Design review: an 88-residue minibinder against an archaeal cobalt chelatase

The target was cobalt chelatase from Archaea, an enzyme type that inserts cobalt into a ring-shaped precursor of vitamin B12; the sequence shown may be one domain of it. Nothing here was measured in a laboratory: structures were modelled, and each effect was judged by how a structure prediction model rated the interface.

Target sequence: MIPKVTICNGCCCGRIEIGNKPVPLDELKRAWVEQDLQGAVKLSSTYCLGPCSMNNVALLTIEGKRVWLGKLDDKIHYDAIVEWGVKISQNPDDSDLPDILKPLRFVPN
Starting design: MTEEELREFVRKFYKDSGAGGTLEFFHYVFGPYWEDVPEDDKEAFREYLLSYGFYDLYKIFFENPNSEEARETAKKLVKIADEVVAEN

Computed backbone of the complex, before any changes:
């Protein structure tokens, strides 16, 4: 099963008009092409991932595991998601989160 | 699933996402017929249901996605979302 990054953008995520932070979706798409990730890691976007109180939200999936990230509020967080994609594209057994993303992980409940 | 079980699901979604998030999600995902929902949005909902343990809904929407039960459940969820938001 191919690893996937799902980016929430629309419902609450990316709504700068209500004070929420922008989602750099175009930049992520460009990074996916620049890093040649399209065959190794899927980049997907959705209107809503569900837990809107945690905006901005992303979901990382690999080998049936799910990592929920919330409060993505800076370009460096999205750069770290690209770093994760590059790392697992080169070595799928090394799926550890970059350190900057670890405190952003939340447990669904 | 009973209507009370569906209502409990929507109330949990409401606790996680607030009034605006609940209305936007249920009307966006289920406002059109379920079969018309974009594939990436269906996949996101699948991951949400599995992550949060809503396995009965997973079965309805993803084991038999073109069933009359899936279509009827989607219509019920939109109505229930309106009702849950209105009562809070």
């Amino acid at each position: 099963m191919i690893p996937k990054v799902t980016i929430c953008n629309g419902c609450c995520c990316g709504r700068i008009e209500i004070g929420n932070k922008p989602v750099p979706l175009d930049e992520l798409k460009r990074a996916w092409v620049e890093q040649d990730l399209q065959g190794a890691v899927k980049l997907s976007s959705t209107y809503c991932l569900g837990p809107c109180s945690m905006n901005n939200v992303a979901l990382l999936t690999i080998e049936g595991k799910r990592v929920w990230l919330g409060k993505l509020d800076d370009k460096i967080h999205y750069d770290a998601i690209v770093e994760w994609g590059v790392k697992i594209s080169q070595n799928p057994d090394d799926s550890d989160l970059p350190d900057i993303l670890k405190p952003l992980r939340f447990v669904p409940n | 699933m009973t209507e009370e079980e569906l209502r409990e699901f929507v109330r949990k979604f409401y606790k996680d996402s607030g009034a605006g998030g609940t209305l936007e999600f249920f009307h966006y995902v289920f406002g059109p017929y379920w079969e018309d929902v974009p594939e990436d949005d269906k996949e996101a909902f699948r991951e949400y249901l599995l992550s949060y343990g809503f396995y009965d809904l997973y079965k309805i929407f993803f084991e038999n996605p073109n069933s009359e039960e899936a279509r009827e459940t989607a219509k019920k969820l939109v109505k229930i979302a309106d009702e849950v938001v209105a009562e809070n």

The starting design placed three helices against the target. Helix 1 lay along the target's loop from Gly50 to Ser53, where the binder's Phe13, Asp16 and Ser17 made contact. Helix 2 brought Glu24, Phe25 and Tyr28 to the target's Cys11, Tyr47 and Cys48. Helix 3 covered the most ground. Its acids Asp40, Asp41, Glu43 and Glu47 faced the target's Lys4, Lys42, Ser44, Thr46 and Arg66, while Tyr48, Ser51 and Tyr52 reached the target's Gly50, Pro51, Trp68, Pro108 and Asn109. This design was the first baseline, and each step below was compared with the baseline of its moment.

1. The first step combined four substitutions: Phe25 to Asn on helix 2, and Asp41 to Asn, Glu43 to Asp and Glu47 to Asp on helix 3. The predicted effect was strongly negative, and the baseline stayed. Phe25 had rested on the target's Cys48, Asp41 had hydrogen-bonded to Thr46 and the Tyr47 backbone, and Glu43 and Glu47 had formed salt bridges with Lys4, Lys42 and Arg66. The model could no longer place the variant with confidence, so no new contacts can be read. The shorter or uncharged side chains may have weakened this polar edge, but the four cannot be separated.

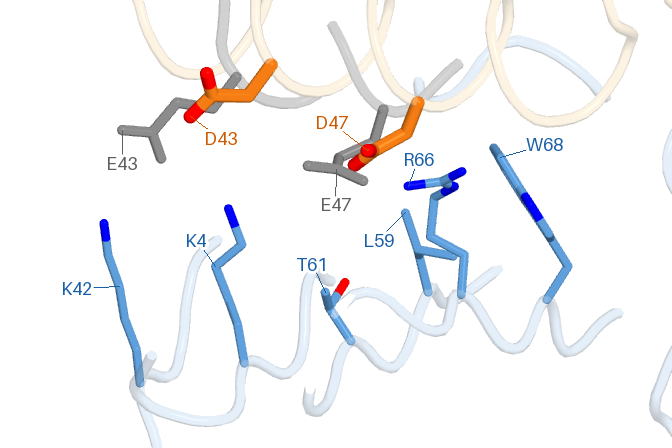
Glu47 to Asp and Glu43 to Asp, with the old side chains in gray, the new ones in orange and the target's Lys4, Lys42, Leu59, Thr61, Arg66 and Trp68 in blue. Only one of the repeated predictions is pictured each time, with dashes for its possible hydrogen bonds; a bond that most other predictions lack is treated as absent in the text.

2. Ser17 to Trp, on helix 1, ranked far lower, so the baseline was kept. The small serine had sat against the target's Cys52 and hydrogen-bonded to the backbone of Gly50 and Cys52. With tryptophan the modelled placement became unreliable. A likely reason is size: a bulky ring had to fit where a small side chain had been.

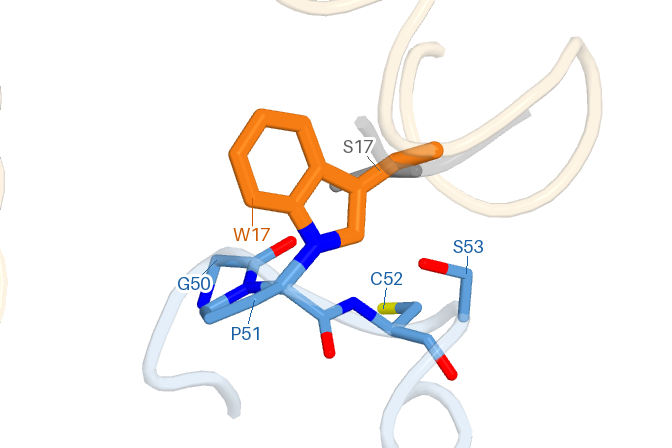
Ser17 to Trp beside the target's Gly50, Pro51, Cys52 and Ser53.

3. Phe25 to Tyr, on helix 2, had a predicted effect close to neutral, and the substitution was not carried forward. Both side chains rested on the target's Cys48. The two rings are similar in size and shape, which probably explains the small difference.

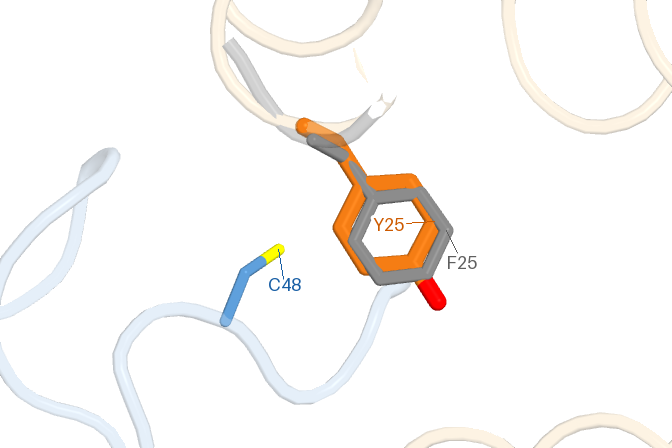
Phe25 to Tyr beside the target's Cys48.

4. Ser51 to Tyr, on helix 3, had a strongly negative predicted effect, and the baseline did not change. Ser51 had hydrogen-bonded to the target's Trp68 while touching Trp68 and Pro108. The variant had no dependable modelled position. The much larger side chain perhaps did not fit among the neighbours it had in this design.

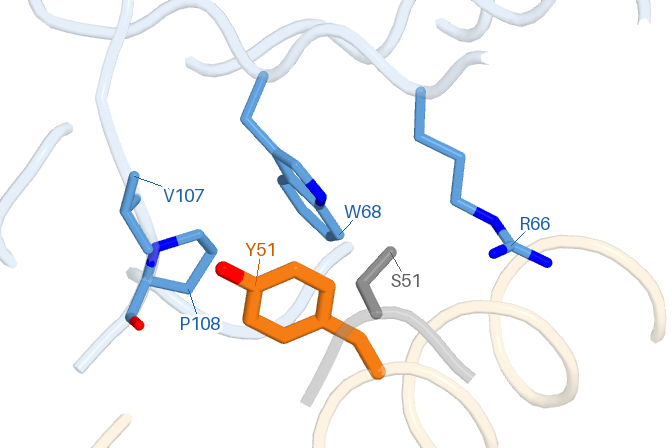
Ser51 to Tyr beside the target's Arg66, Trp68, Val107 and Pro108.

5. Four substitutions came together here: Phe13 to Tyr on helix 1, Glu24 to Asp on helix 2, and Ala44 to Leu and Glu47 to Asp on helix 3. The set ranked far lower and was dropped. Before the change, Phe13 lay on the target's Gly50, Glu24 touched Cys11 and hydrogen-bonded to Tyr47, Ala44 sat on Thr46, and Glu47 paired with Arg66. Afterwards the model gave no trustworthy arrangement, and the result cannot be assigned to any one substitution.

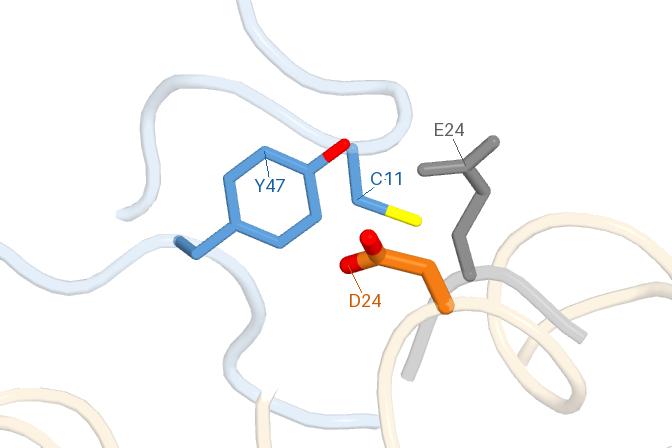
Glu24 to Asp, with the variant laid onto the earlier design's pose, beside the target's Cys11 and Tyr47.

6. Glu47 to Asn, on helix 3, was tested alone. Its predicted effect was strongly negative, leaving the baseline in place. Glu47 had formed a salt bridge with the target's Arg66 and lain against Leu59, whereas the asparagine variant could not be positioned confidently. Asparagine carries no charge, so losing the attraction to Arg66 is a plausible cause.

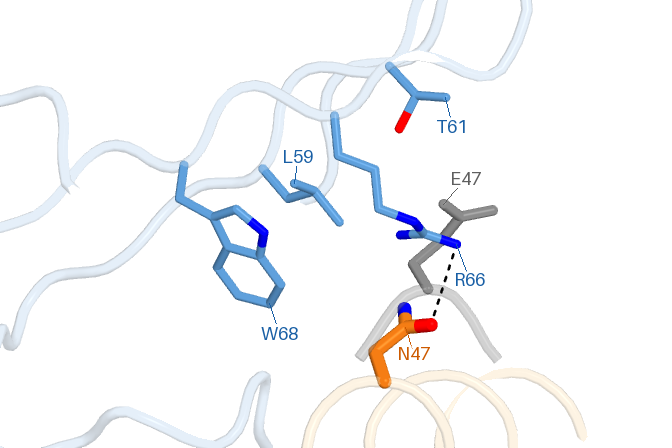
Glu47 to Asn beside the target's Leu59, Thr61, Arg66 and Trp68.

7. Asp41 to Leu, also on helix 3, ranked far lower, and the baseline stood. Asp41 had hydrogen-bonded to the target's Thr46 and to the backbone of Tyr47. Leucine's side chain cannot form hydrogen bonds, which probably counted against it; the modelled interface was no longer reliable.

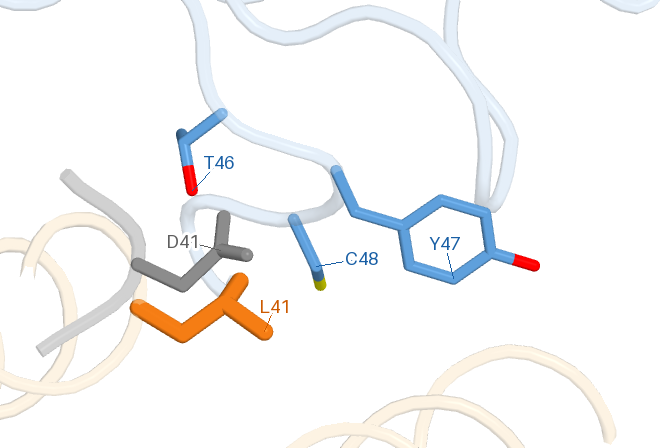
Asp41 to Leu beside the target's Thr46, Tyr47 and Cys48.

8. Glu24 to Arg, on helix 2, had a strongly positive predicted effect and became the new baseline. Glu24 had touched the target's Cys11 and hydrogen-bonded to Tyr47. Arg24 instead hydrogen-bonded to the Cys11 backbone and lay against Cys11, Arg15 and Tyr47. Its longer side chain probably helped by covering more of this surface, even with the like charge of the target's Arg15 nearby. On helix 1, Asp16 exchanged its backbone bonds to Ser53 for side-chain bonds to the backbone of Cys52 and Ser53, and also met Pro51. Ser17 lost its bond to Gly50.

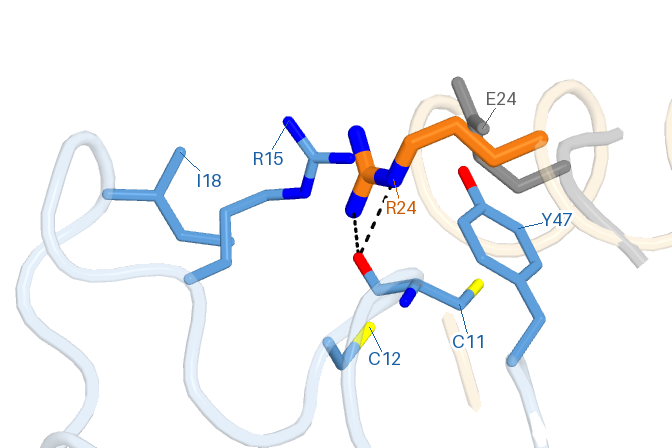
Glu24 to Arg beside the target's Cys11, Cys12, Arg15, Ile18 and Tyr47.

9. Ser51 to Asp, on helix 3, ranked far lower, and the Arg24 design remained the baseline. On paper the contacts looked richer: Asp51 kept the hydrogen bond to the target's Trp68, stayed against Trp68 and Pro108, and added a salt bridge with Arg66. The contacts do not explain the drop.

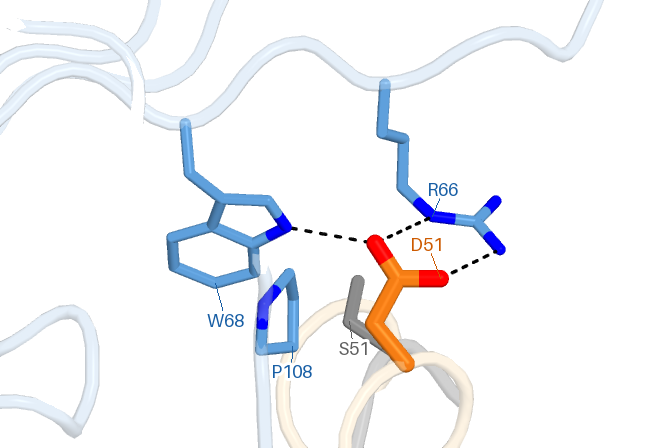
Ser51 to Asp beside the target's Arg66, Trp68 and Pro108.

10. Ser17 to Asn, on helix 1, had a negative predicted effect and was not kept. Ser17 had only touched the target's Cys52 in this baseline. Asn17 kept that contact and added hydrogen bonds to the backbone of Gly50 and Cys52. Next to it, Asp16 regained a backbone-to-backbone bond with Ser53 but lost its side-chain bond to the Cys52 backbone and its contact with Ser53. That trade may have mattered, though the contacts give no clear answer.

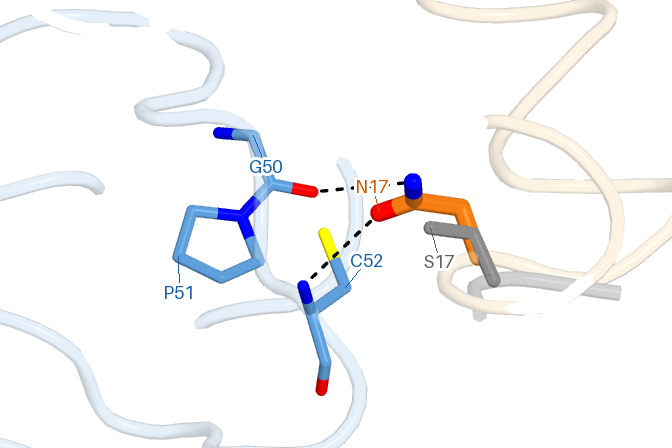
Ser17 to Asn beside the target's Gly50, Pro51 and Cys52.

11. This step joined Asp16 to Asn on helix 1 with Asp41 to Ser, Tyr48 to Phe and Ser51 to Asp on helix 3. The set ranked far lower, so the baseline was unchanged. Asp16 had bonded around the target's Cys52 and Ser53, Asp41 to Thr46 and Tyr47, and Ser51 to Trp68, while Tyr48 lay over Leu49, Gly50 and Pro51. None of these could be traced in the variant, whose placement was uncertain. Ser51 to Asp had already ranked far lower alone and may have contributed; the other shares are unknown.

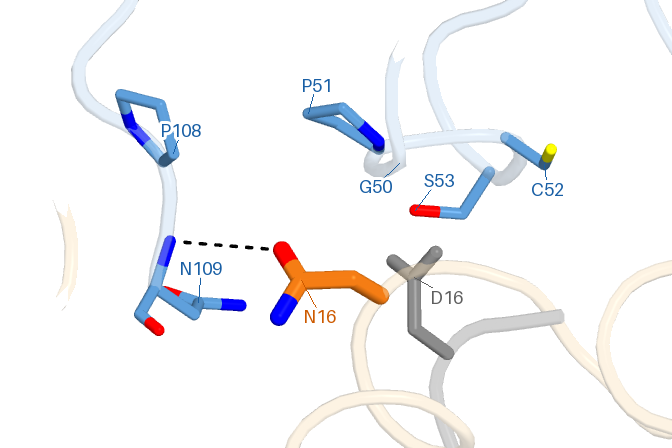
Asp16 to Asn beside the target's Gly50, Pro51, Cys52, Ser53, Pro108 and Asn109.

12. Arg24 to Phe, on helix 2, had a strongly negative predicted effect, and Arg24 was retained. Phe24 still lay against the target's Arg15 and Tyr47 but lost both the contact with Cys11 and the hydrogen bond to its backbone. Asp16 also moved off Pro51. Phenylalanine's side chain offers no polar group to replace that bond, a likely part of the cost.

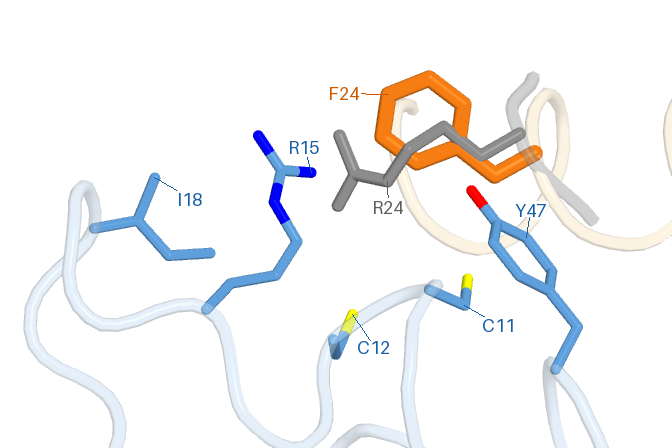
Arg24 to Phe beside the target's Cys11, Cys12, Arg15, Ile18 and Tyr47.

13. Phe13 to Tyr and Ser17 to Asn on helix 1 were combined with Gly20 to Glu and Arg24 to Asn on helix 2. Together they ranked lower, and the baseline held. Tyr13 gained a hydrogen bond to the target's Gly50 backbone, Asn17 bonded to Ser53 and to the backbone of Cys52 and Ser53, and Glu20 formed a salt bridge with Arg15. Asn24, however, kept only the contact with Cys11, and Asp16 lost its side-chain bonds to the Cys52 and Ser53 backbone. The shorter Asn24 may have cost more than the others gained, but the set does not prove it.

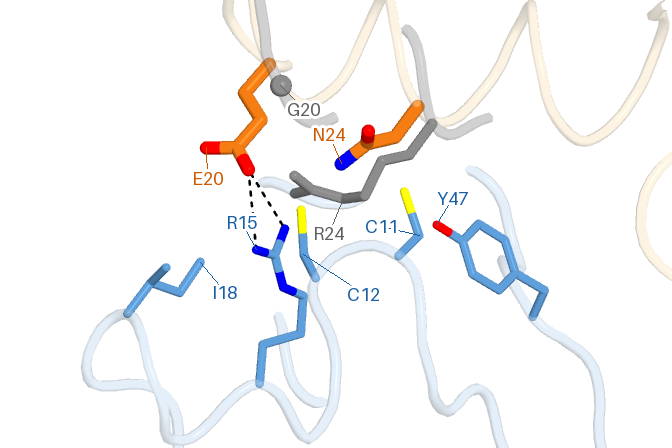
Arg24 to Asn and Gly20 to Glu beside the target's Cys11, Cys12, Arg15, Ile18 and Tyr47.

14. Four helix 3 substitutions were made at once: Tyr48 to Met, Leu50 to Glu, Ser51 to Tyr and Tyr52 to Met. The predicted effect was roughly nil, and the baseline was not replaced. Glu50 gained a salt bridge with the target's Arg66, and Tyr51 spread over Gly50, Pro51, Trp68, Pro108 and Asn109. Against that, Met48 kept only Gly50, Met52 had little left beyond a faint contact with Asn109, and Glu43 lost its salt bridges with Lys4 and Lys42. Gains and losses may have offset each other.

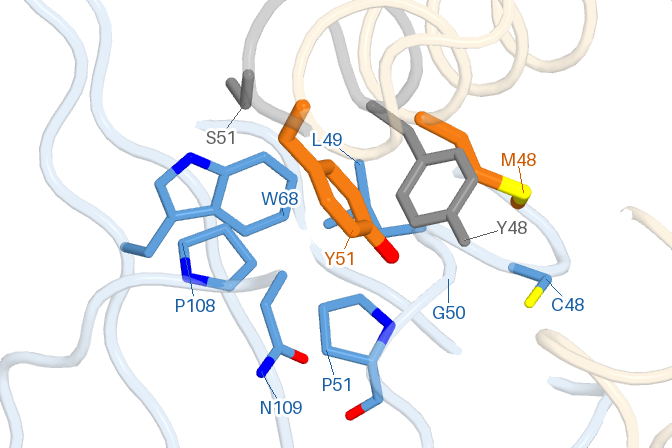
Ser51 to Tyr and Tyr48 to Met beside the target's Cys48, Leu49, Gly50, Pro51, Trp68, Pro108 and Asn109.

15. Asp16 to Glu on helix 1, Phe25 to Trp on helix 2, and Leu50 to Ala and Ser51 to Ala on helix 3 were tested together. The group ranked lower and was set aside. Glu16 kept its bonds to the target's Cys52 and Ser53, and Trp25 still met Cys48. Ala51 still touched Trp68 and Pro108 but lost the hydrogen bond to Trp68, as alanine has no polar side chain. That loss may have contributed, but no single substitution can be blamed.

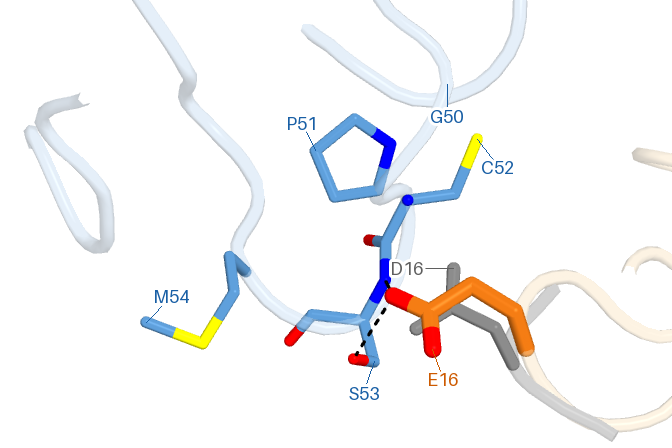
Asp16 to Glu beside the target's Gly50, Pro51, Cys52, Ser53 and Met54.

16. Lys12 to Arg on helix 1 was joined by Ala44 to Glu, Glu47 to Val and Tyr52 to Phe on helix 3. The predicted effect was strongly negative, and the baseline persisted. Ala44 had rested on the target's Thr46, Glu47 had paired with Arg66, and Tyr52 had covered Pro51, Pro108 and Asn109. The model was unsure where the variant sat. Valine removed the charge facing Arg66, which may have weighed here, though the group hides its share.

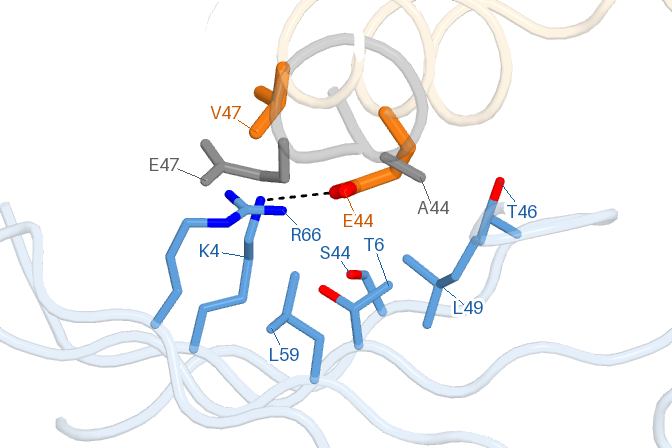
Ala44 to Glu and Glu47 to Val beside the target's Lys4, Thr6, Ser44, Thr46, Leu49, Leu59 and Arg66.

17. Ala44 to Glu, Tyr48 to Lys, Leu50 to Glu and Ser51 to Asn, all on helix 3, formed the next set. It ranked far lower, and the baseline was left as it was. Tyr48 had lain over the target's Leu49, Gly50 and Pro51, and Ser51 had bonded to Trp68. No settled interface was modelled for the variant. Swapping an aromatic ring for a charged chain at position 48 may have hurt, but this set cannot isolate it.

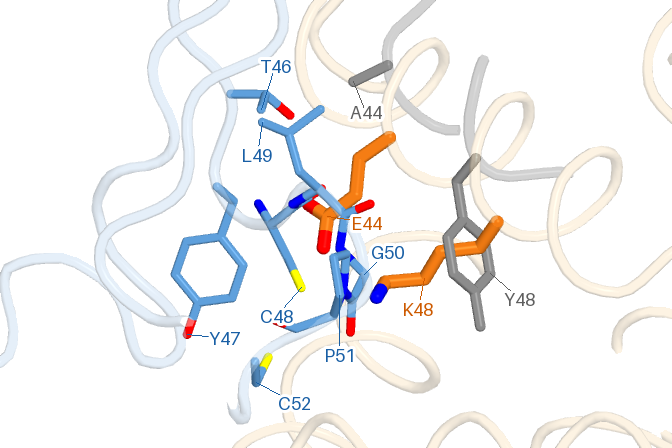
Tyr48 to Lys and Ala44 to Glu, with the variant laid onto the earlier design's pose, beside the target's Thr46, Tyr47, Cys48, Leu49, Gly50, Pro51 and Cys52.

18. Phe13 to Tyr, Asp16 to Lys and Ser17 to Asn on helix 1 were combined with Gly21 to Ala on helix 2. The set ranked higher and became the new baseline. Lys16 gave up Asp16's contacts with the target's Pro51, Cys52 and Ser53 and hydrogen-bonded to the Asn109 backbone instead. Asn17 bonded to Ser53 and to the backbone of Cys52 and Ser53, Tyr13 bonded to the Gly50 backbone, and Ala21 rested on Cys52. The added polar bonds may account for the gain, but credit belongs to the set: Ser17 to Asn alone had ranked lower.

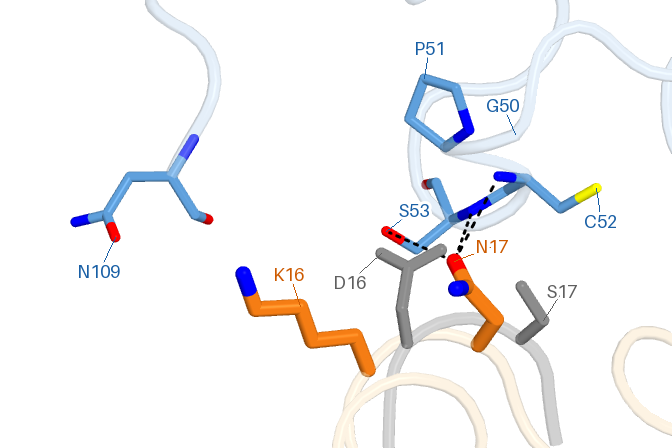
Asp16 to Lys and Ser17 to Asn beside the target's Gly50, Pro51, Cys52, Ser53 and Asn109.

This last baseline was the best design overall, and it ranked far higher than the starting design. Its interface was modelled with confidence; whether it binds is unknown.

Final design: MTEEELREFVRKYYKKNGAGATLRFFHYVFGPYWEDVPEDDKEAFREYLLSYGFYDLYKIFFENPNSEEARETAKKLVKIADEVVAEN

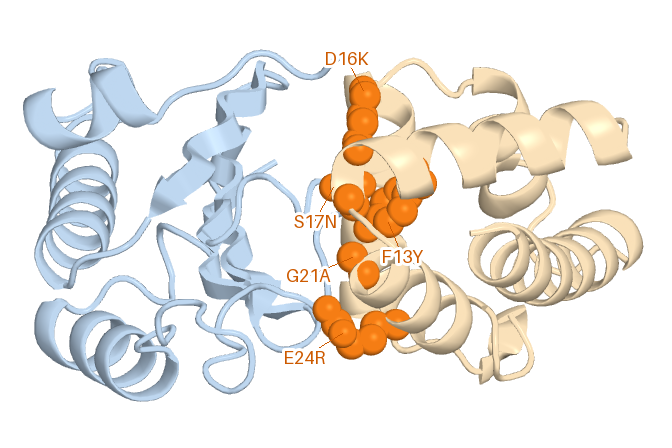
The whole final complex, with the target in pale blue, the binder in pale orange and the side chains that differ from the start as orange spheres.

What this target wants from a binder, as far as the predictions show, is a polar, acidic helix 3, a long basic side chain on helix 2 and a closely fitted helix 1.

On helix 3, the predictions favored Glu47 opposite the target's Arg66: asparagine alone ranked far lower, and the sets containing aspartate or valine there did too. They also favored Asp41, which bonds at Thr46 and Tyr47; leucine alone ranked far lower. Ser51 is best left in place beside Trp68. Aspartate alone ranked far lower despite good-looking contacts, and tyrosine did so in the starting design, though a later set containing tyrosine came out even. Small Ala44 and aromatic Tyr48 look sensible to keep, but they were changed only in groups.

On helix 2, arginine at position 24 had the clearest support, ranking far above both glutamate and phenylalanine. Position 25 accepted phenylalanine or tyrosine against Cys48.

On helix 1, tryptophan should be avoided at position 17. Asparagine there ranked lower alone, yet belonged to the best set, so it is best tried together with Tyr13, Lys16 and Ala21. More contacts did not always mean a higher rank, so a new salt bridge or hydrogen bond is a reason to test a substitution, not to trust it.